The target was a DUF86 domain-containing protein from the Patescibacteria group.

Target sequence: MDKAPTPYLLHIRDSIELIALYIKNYTFEKFKSDRKTQDAVIRQLEIIGEATTHLEAGFKTDHPEIPWKEIAGFRNVLAHQYWDIDMDIVWKASTKEILELKTALLPIINRLLLEK

Starting nanobody, numbered sequentially along the chain: EVQLVESGGGVVQPGGSLRLSCAASGFLFGLSNMYWYRQAAGIERELIASITFGGSTNYVDSVKGRFTISRDNSENTMYLQMNSLRAEDTGLYYCATRRYRGSGEVLVWGQGTLVTVSS

The predicted pose of the binder on its target:
């Protein structure tokens, strides 16, 4: 009970929403040429990954539709593997895939908040 | 429920081609790493190709240059294009992904699709 998942899920949700705000009305060409926005998006992807590492295995087992290991690995891919981050990967994650993640997380968050 | 359904197997002559499909449901396919395994008779399943959610691919030496893994995230489908097929490619082909179960991650598999390479 003391290791509730809710704060970490809220951090993930908030970071997804910030990414959507940062790239609102962007094309991939505009994103590729905008280093400041790239860095802001990458930081939010790292926060999503870090928050995911704090979720307990039992919680993750209860939600098998979510690829928890891959999401936690956002930080490792962006920070540890190569000198050069692939902006195609960042863009694909930021435009569709994390919005699907938010859609999957919202019912879980809502249930947890109602259990209070 | 995580579900994977392979299709596209069949009988083909040596040197021929087949394209396998893996229809995925019940999970966020677009953020999931995906794998192809194969199993010949009397042998354990072996990993032959992988593709990350970002599209990076890896192959075992025995299929490099002949097989191509790909994915279509809009259709929740992974593919394996198999060219220059050989008799040793005969076996059951499974798509797989990893999910948390119990105390850690396990592979989740489909039922497999049979590929037979024979004259």
């Amino acid at each position: 009970m003391d290791k509730a998942p809710t704060p970490y899920l809220l951090h993930i949700r908030d970071s997804i929403e910030l990414i959507a705000l940062y790239i609102k009305n962007y094309t991939f060409e505009k994103f590729k040429s905008d280093r400041k926005t790239q860095d802001a998006v990458i930081r939010q992807l790292e926060i999503i990954g870090e928050a995911t590492t704090h979720l307990e295995a039992g919680f993750k087992t209860d939600h098998p539709e979510i690829p928890w290991k891959e999401i936690a690995g956002f930080r490792n891919v962006l920070a540890h593997q190569y000198w050069d981050i692939d902006m195609d990967i960042v863009w694909k994650a930021s435009t569709k895939e994390i919005l699907e993640l938010k859609t999957a997380l919202l019912p879980i968050i809502n249930r947890l908040l109602l259990e209070k | 429920e995580v579900q994977l359904v392979e299709s596209g197997g069949g009988v083909v002559q040596p040197g021929g081609s087949l394209r396998l499909s893996c229809a995925a449901s019940g999970f966020l396919f677009g953020l999931s790493n995906m794998y192809w395994y194969r199993q010949a008779a009397g042998i354990e399943r072996e990993l032959i190709a992988s593709i990350t959610f970002g599209g990076s691919t890896n192959y075992v030496d025995s299929v490099k240059g002949r097989f191509t893994i790909s994915r279509d995230n809009s259709e929740n489908t992974m593919y394996l294009q198999m060219n220059s097929l050989r008799a040793e490619d005969t076996g059951l082909y499974y798509c797989a992904t990893r999910r948390y179960r119990g105390s850690g991650e396990v592979l989740v598999w489909g039922q497999g699709t049979l590929v037979t390479v024979s004259s």

Nothing was measured at the bench; every structure and every effect on binding was a model's prediction.

With N to Q at position 33 present, the binder's hold on the target was predicted to loosen. In CDR1 of the starting design, N33 lay against the target's E70 and hydrogen-bonded to it through the backbone. Glutamine kept the amide but added a methylene, perhaps more length than the site suited, though the variant could not be placed reliably. The starting design remained the incumbent.

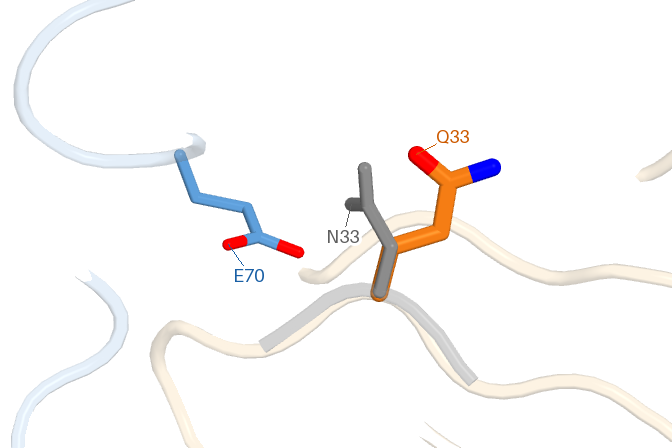
N to Q at position 33 beside the target's E70, with the old side chain gray, the new one orange and the target blue. The close-ups each come from a single predicted structure, whose polar contacts are dashed; only those that persist from model to model count as bonds in the text.

Introduced into the incumbent, G to S at position 26 produced a large predicted loss in binding. G26, in CDR1, only grazed the target's E65, and the variant had no dependable binding geometry. Glycine can adopt backbone angles that other residues find costly, so it may have mattered for the loop's shape.

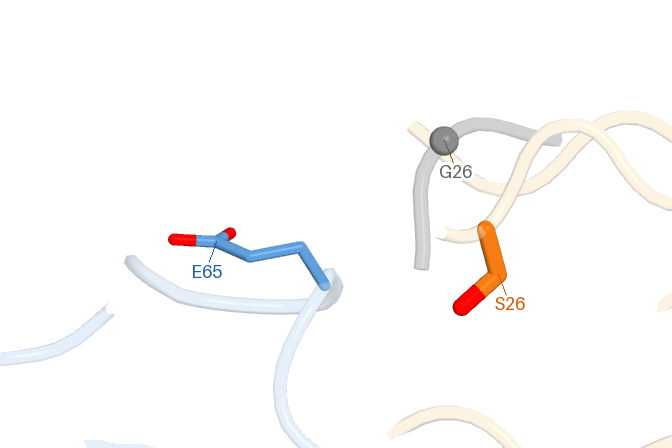
G to S at position 26, overlaid on the incumbent's pose near the target's E65.

For F to H at position 27, the model expected binding to fall sharply. The CDR1 phenylalanine rested against the target's E65, whereas the variant's placement was uncertain. Histidine kept a ring but made it smaller and more polar, suggesting that nonpolar surface mattered here.

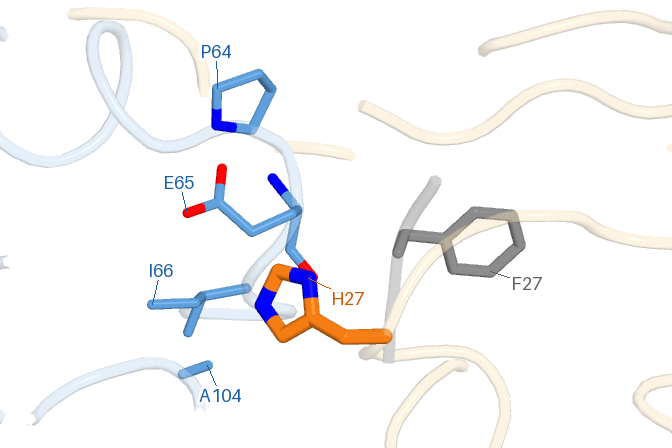
F to H at position 27, overlaid on the incumbent's pose with the target's P64, E65, I66 and A104.

The modelled interaction between the target and the variant with G to T at position 54 benefited. G54, in CDR2, had only brushed the target's I89 and K92, while threonine packed against V77 and I89. Its branched, methyl-bearing side chain probably reached hydrophobic surface that glycine left uncovered. This variant became the incumbent.

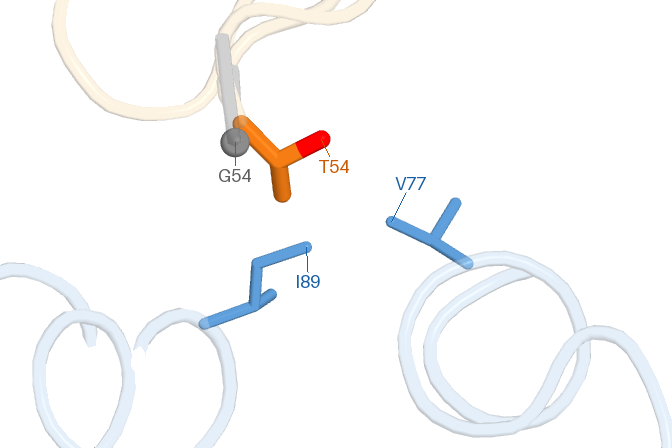
G to T at position 54, with the target's V77 and I89.

When this new incumbent took on G to S at position 26, the predicted result was again a large loss of binding. Glycine's glancing contact with the target's E65 gave way to no trustworthy complex, so the added CDR2 packing did not rescue the mutation.

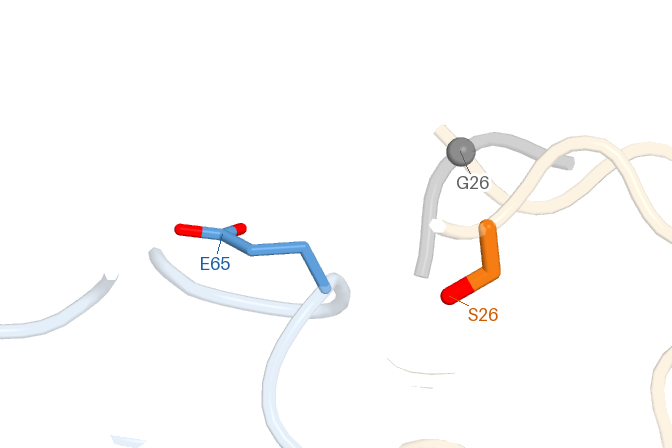
G to S at position 26, superimposed on the incumbent's pose beside the target's E65.

With F to Y at position 27 in place, the binder's hold was expected to loosen. Both rings lay against the target's E65, so the contacts did not explain the loss. Tyrosine's hydroxyl may have been costly to shield from water.

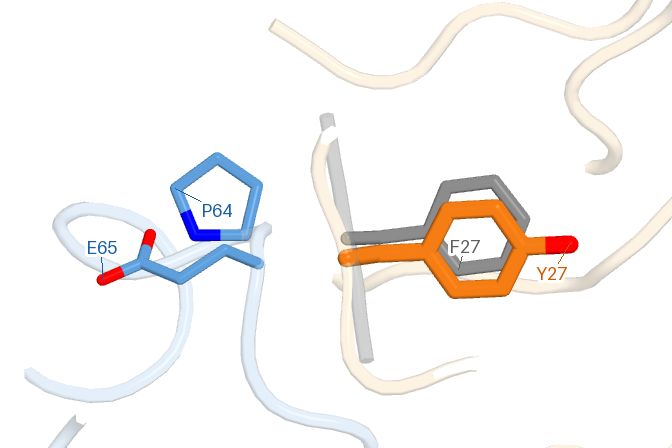
F to Y at position 27, with the target's P64 and E65.

Introduced into the incumbent, L to P at position 107 produced a predicted gain in binding. Neither residue at this CDR3 position made lasting contact with the target, but the binder's Y100 gained packing against the target's K69. Proline restricts the backbone and may have helped indirectly by positioning the loop. The variant, carrying T54 and P107, became the incumbent.

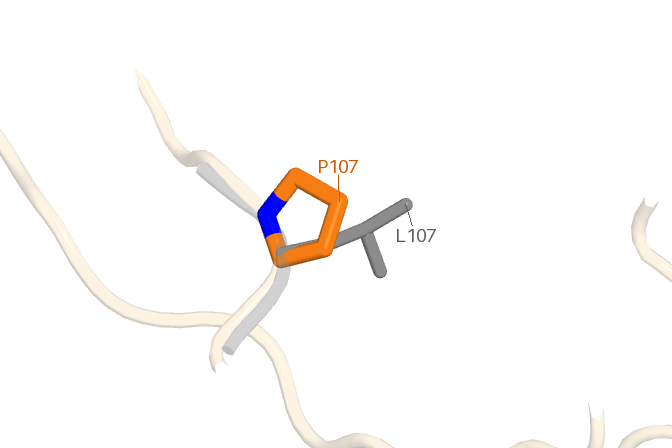
L to P at position 107, with no target residue near enough to draw.

For R to V at position 99, the model expected binding to fall. R99, in CDR3, hydrogen-bonded to the backbone of the target's P64 and packed against P64 and P67. Valine, short and without a side-chain donor, kept only the P64 packing. The binder's V2, L31 and Y100 also lost contact with the target's P64, F74 and K69, respectively, suggesting that arginine helped seat the wider interface.

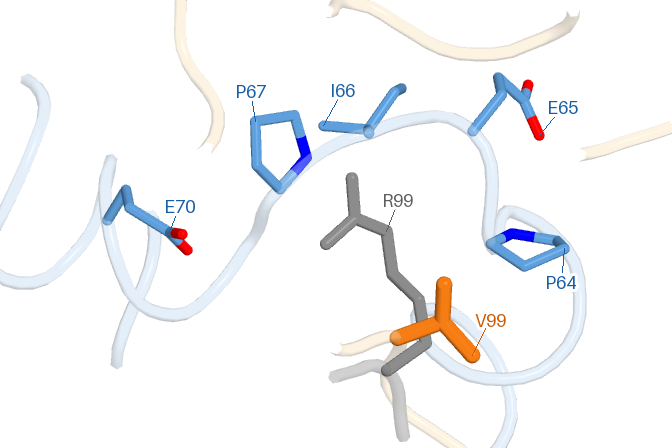
R to V at position 99, with the target's P64 through P67 and E70.

The predicted interaction between the target and the variant with L to F at position 28 suffered badly. L28, in CDR1, nestled among the target's P67, E100, L101 and A104 and shared a backbone-to-backbone hydrogen bond with E65. No reliable arrangement emerged with phenylalanine, whose larger, rigid ring probably fitted that space poorly.

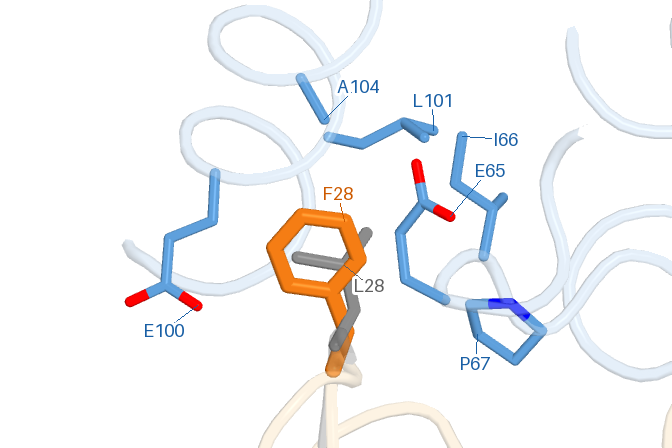
L to F at position 28, with the target's E65 through P67, E100, L101 and A104.

Had the binder taken on N to R at position 33, the expected result would have been a large loss of binding. Arginine kept both the backbone hydrogen bond and the packing with the target's E70. However, the binder's F53 traded the target's E70 for A93, while L31 and Y100 lost the target's F74 and K69. A positive charge near glutamate looked attractive, but the bulk apparently disturbed the surrounding fit.

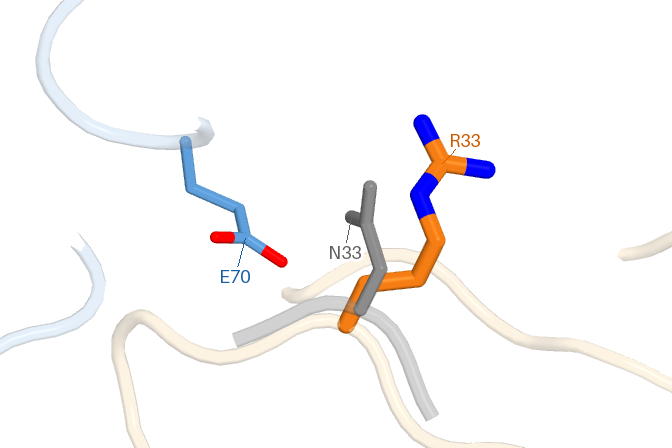
N to R at position 33, with the target's E70.

With R to L at position 99 present, the binder's hold was predicted to loosen greatly. Leucine still touched the target's P64 but gave up the hydrogen bond and the P67 packing. The binder shifted, and its V2, L31 and Y100 lost the target's P64, F74 and W68, respectively. As with valine, hydrophobic surface seemed no substitute for arginine's reach and polar tip.

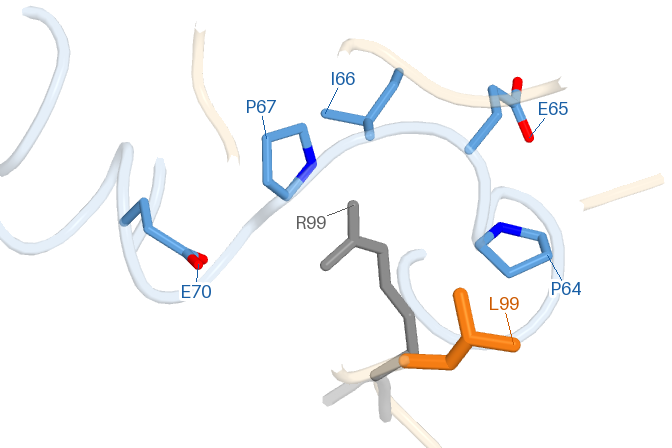
R to L at position 99, with the target's P64 through P67 and E70.

Introduced into the incumbent, F to R at position 27 produced a large computed loss in binding. Despite its complementary charge, arginine left the target's E65 and settled against A104. The binder's L28 lost both A104 and its backbone hydrogen bond with E65, and V2 lost the target's P64. New contacts from L28 and Y100 to the target's I66 and A57 apparently could not compensate.

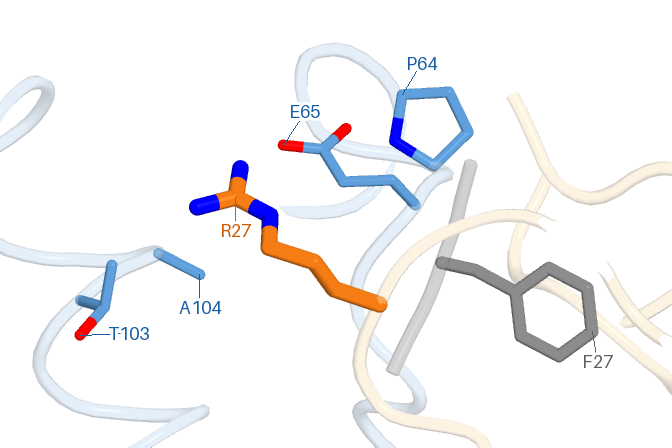
F to R at position 27, with the target's P64, E65, T103 and A104.

For R to G at position 99, the model expected binding to fall steeply. The mutation removed the whole side chain that had engaged the target's P64 and P67, and the variant could not be positioned with confidence. Extra flexibility in CDR3 may have added to the cost.

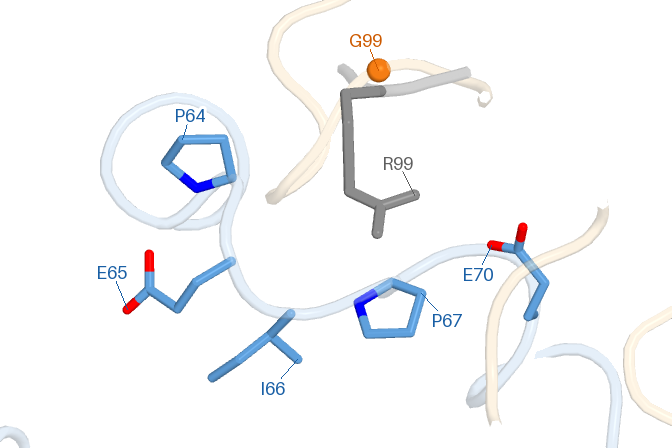
R to G at position 99, overlaid on the incumbent's pose with the target's P64 through P67 and E70.

The modelled interaction between the target and the variant with S to D at position 103 was essentially unaffected. S103, in CDR3, had skimmed the target's A57, while aspartate made no persistent contact and probably faced solvent. The binder's L28 picked up the target's I66, but without a clear gain the mutation was not kept.

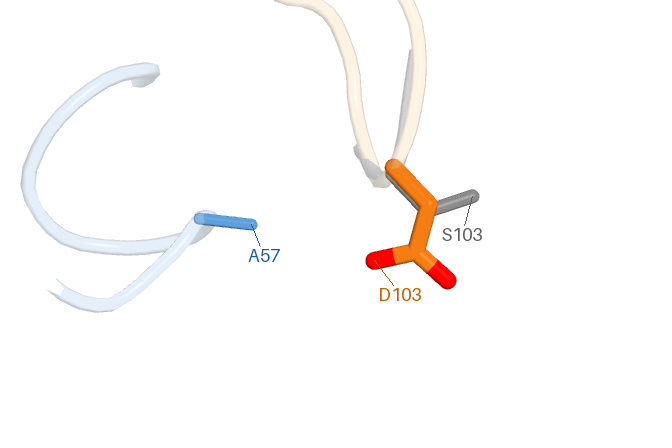
S to D at position 103, with the target's A57.

Had the binder taken on S to D at position 32, the predicted result would have been much weaker binding. S32, in CDR1, lightly touched the target's P67 and E70, and the variant gave no credible complex. A carboxylate so close to E70 may have been repelled, or simply crowded.

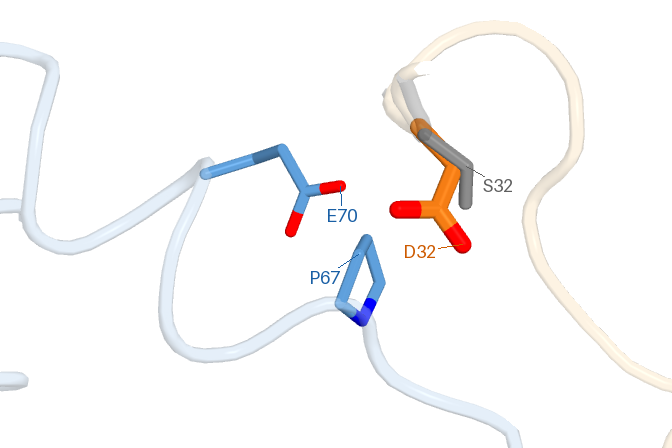
S to D at position 32, overlaid on the incumbent's pose with the target's P67 and E70.

With N to P at position 33 in place, the binder's hold was expected to loosen markedly. Asparagine had engaged the target's E70 through packing and a backbone hydrogen bond, whereas the variant's placement was unresolved. Proline lacks a backbone NH and constrains the chain, either of which could have broken that bond.

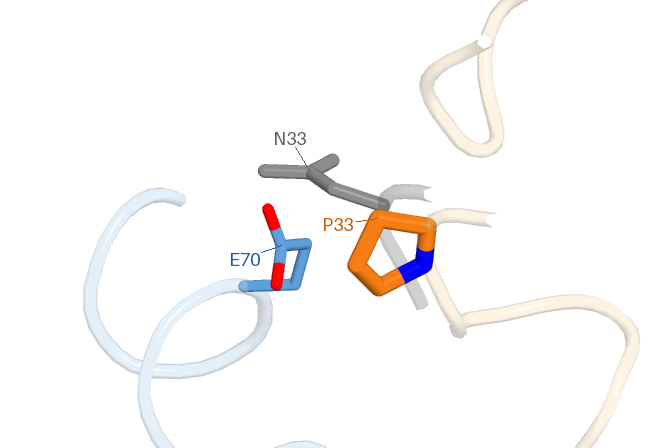
N to P at position 33, with the target's E70.

Introduced into the incumbent, S to T at position 103 produced essentially no net change in predicted binding. Serine's faint touch on the target's A57 gave way to no stable contact, again suggesting a tolerant, peripheral position. The incumbent stood.

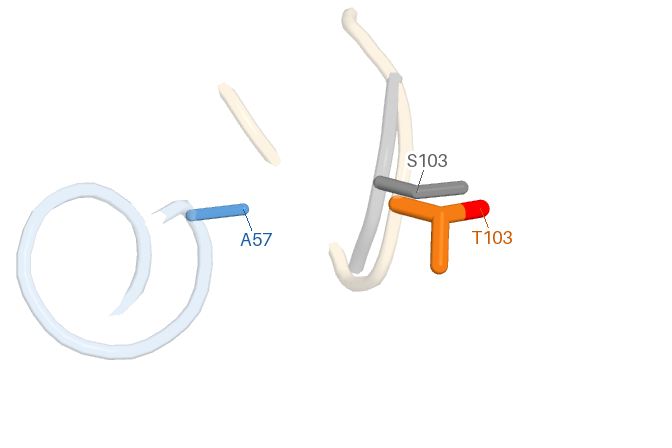
S to T at position 103, with the target's A57.

For F to L at position 27, the model expected binding to hold about level. Leucine packed against the target's E65 as phenylalanine had, and the binder's L28 gained the target's I66. Set beside histidine, tyrosine and arginine, this suggested that the position needed a nonpolar side chain, with or without a ring. The incumbent kept F27.

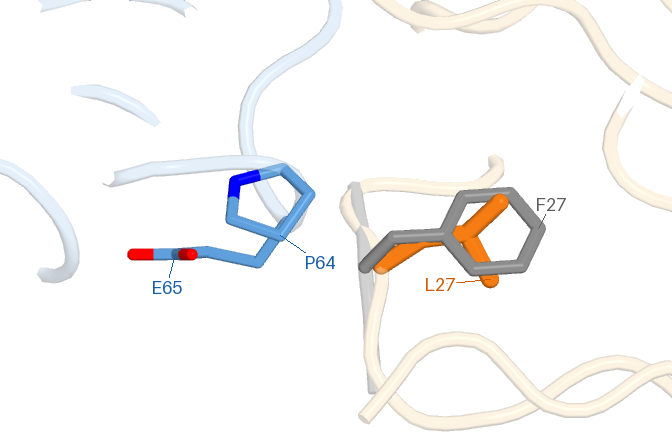
F to L at position 27, with the target's P64 and E65.

The predicted interaction between the target and the variant with Y to P at position 100 suffered heavily. Y100, in CDR3, spread across the target's K60, W68 and K69, while proline reached only W68. The binder's V2 and L31 lost the target's P64 and F74, although framework residue N73 gained a hydrogen bond to the target's E97. Tyrosine's broad ring probably suited the tryptophan and the lysines' hydrocarbon stems, and proline may also have distorted the loop.

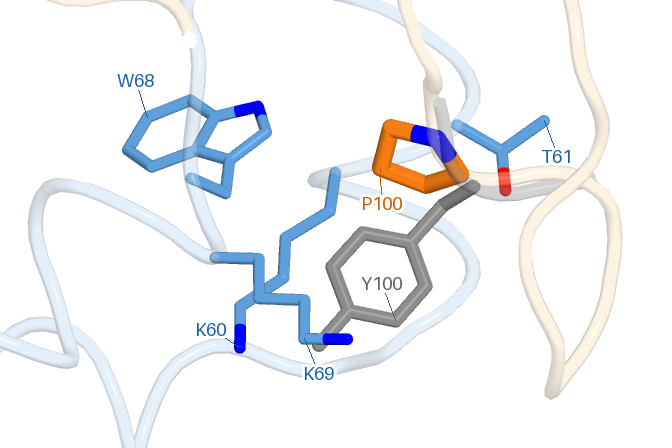
Y to P at position 100, with the target's K60, T61, W68 and K69.

The best design overall carried G to T at position 54 and L to P at position 107, and was predicted to bind far better than the starting nanobody.

Final sequence: EVQLVESGGGVVQPGGSLRLSCAASGFLFGLSNMYWYRQAAGIERELIASITFTGSTNYVDSVKGRFTISRDNSENTMYLQMNSLRAEDTGLYYCATRRYRGSGEVPVWGQGTLVTVSS

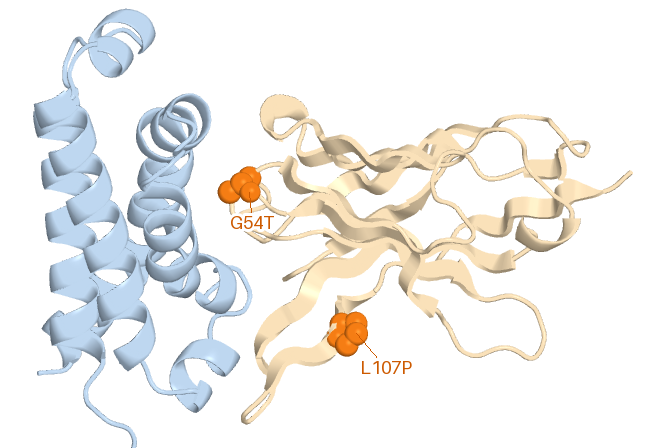
The final complex, with the target pale blue, the binder pale orange and the changed side chains, T54 and P107, as orange spheres.

The predictions favored a binder anchored through CDR1 and CDR3 around the target's P64 to E70 stretch. In CDR1 they favored glycine at 26, nonpolar phenylalanine or leucine at 27, leucine at 28 among the target's P67, E100, L101 and A104, and compact, neutral S32 and N33 beside the target's E70. In CDR3 they favored arginine at 99 to reach the target's P64 backbone, tyrosine at 100 across the target's K60, W68 and K69, and proline at 107, while position 103 tolerated small polar or acidic residues. The binder's L31 and F53 covered the target's F74, though neither was varied, and threonine at 54 added packing against the target's I89. The predictions argued against serine at 26, polar or charged groups at 27, extra bulk at 28, an acid at 32, longer side chains or proline at 33, shorter nonpolar residues at 99 and proline at 100.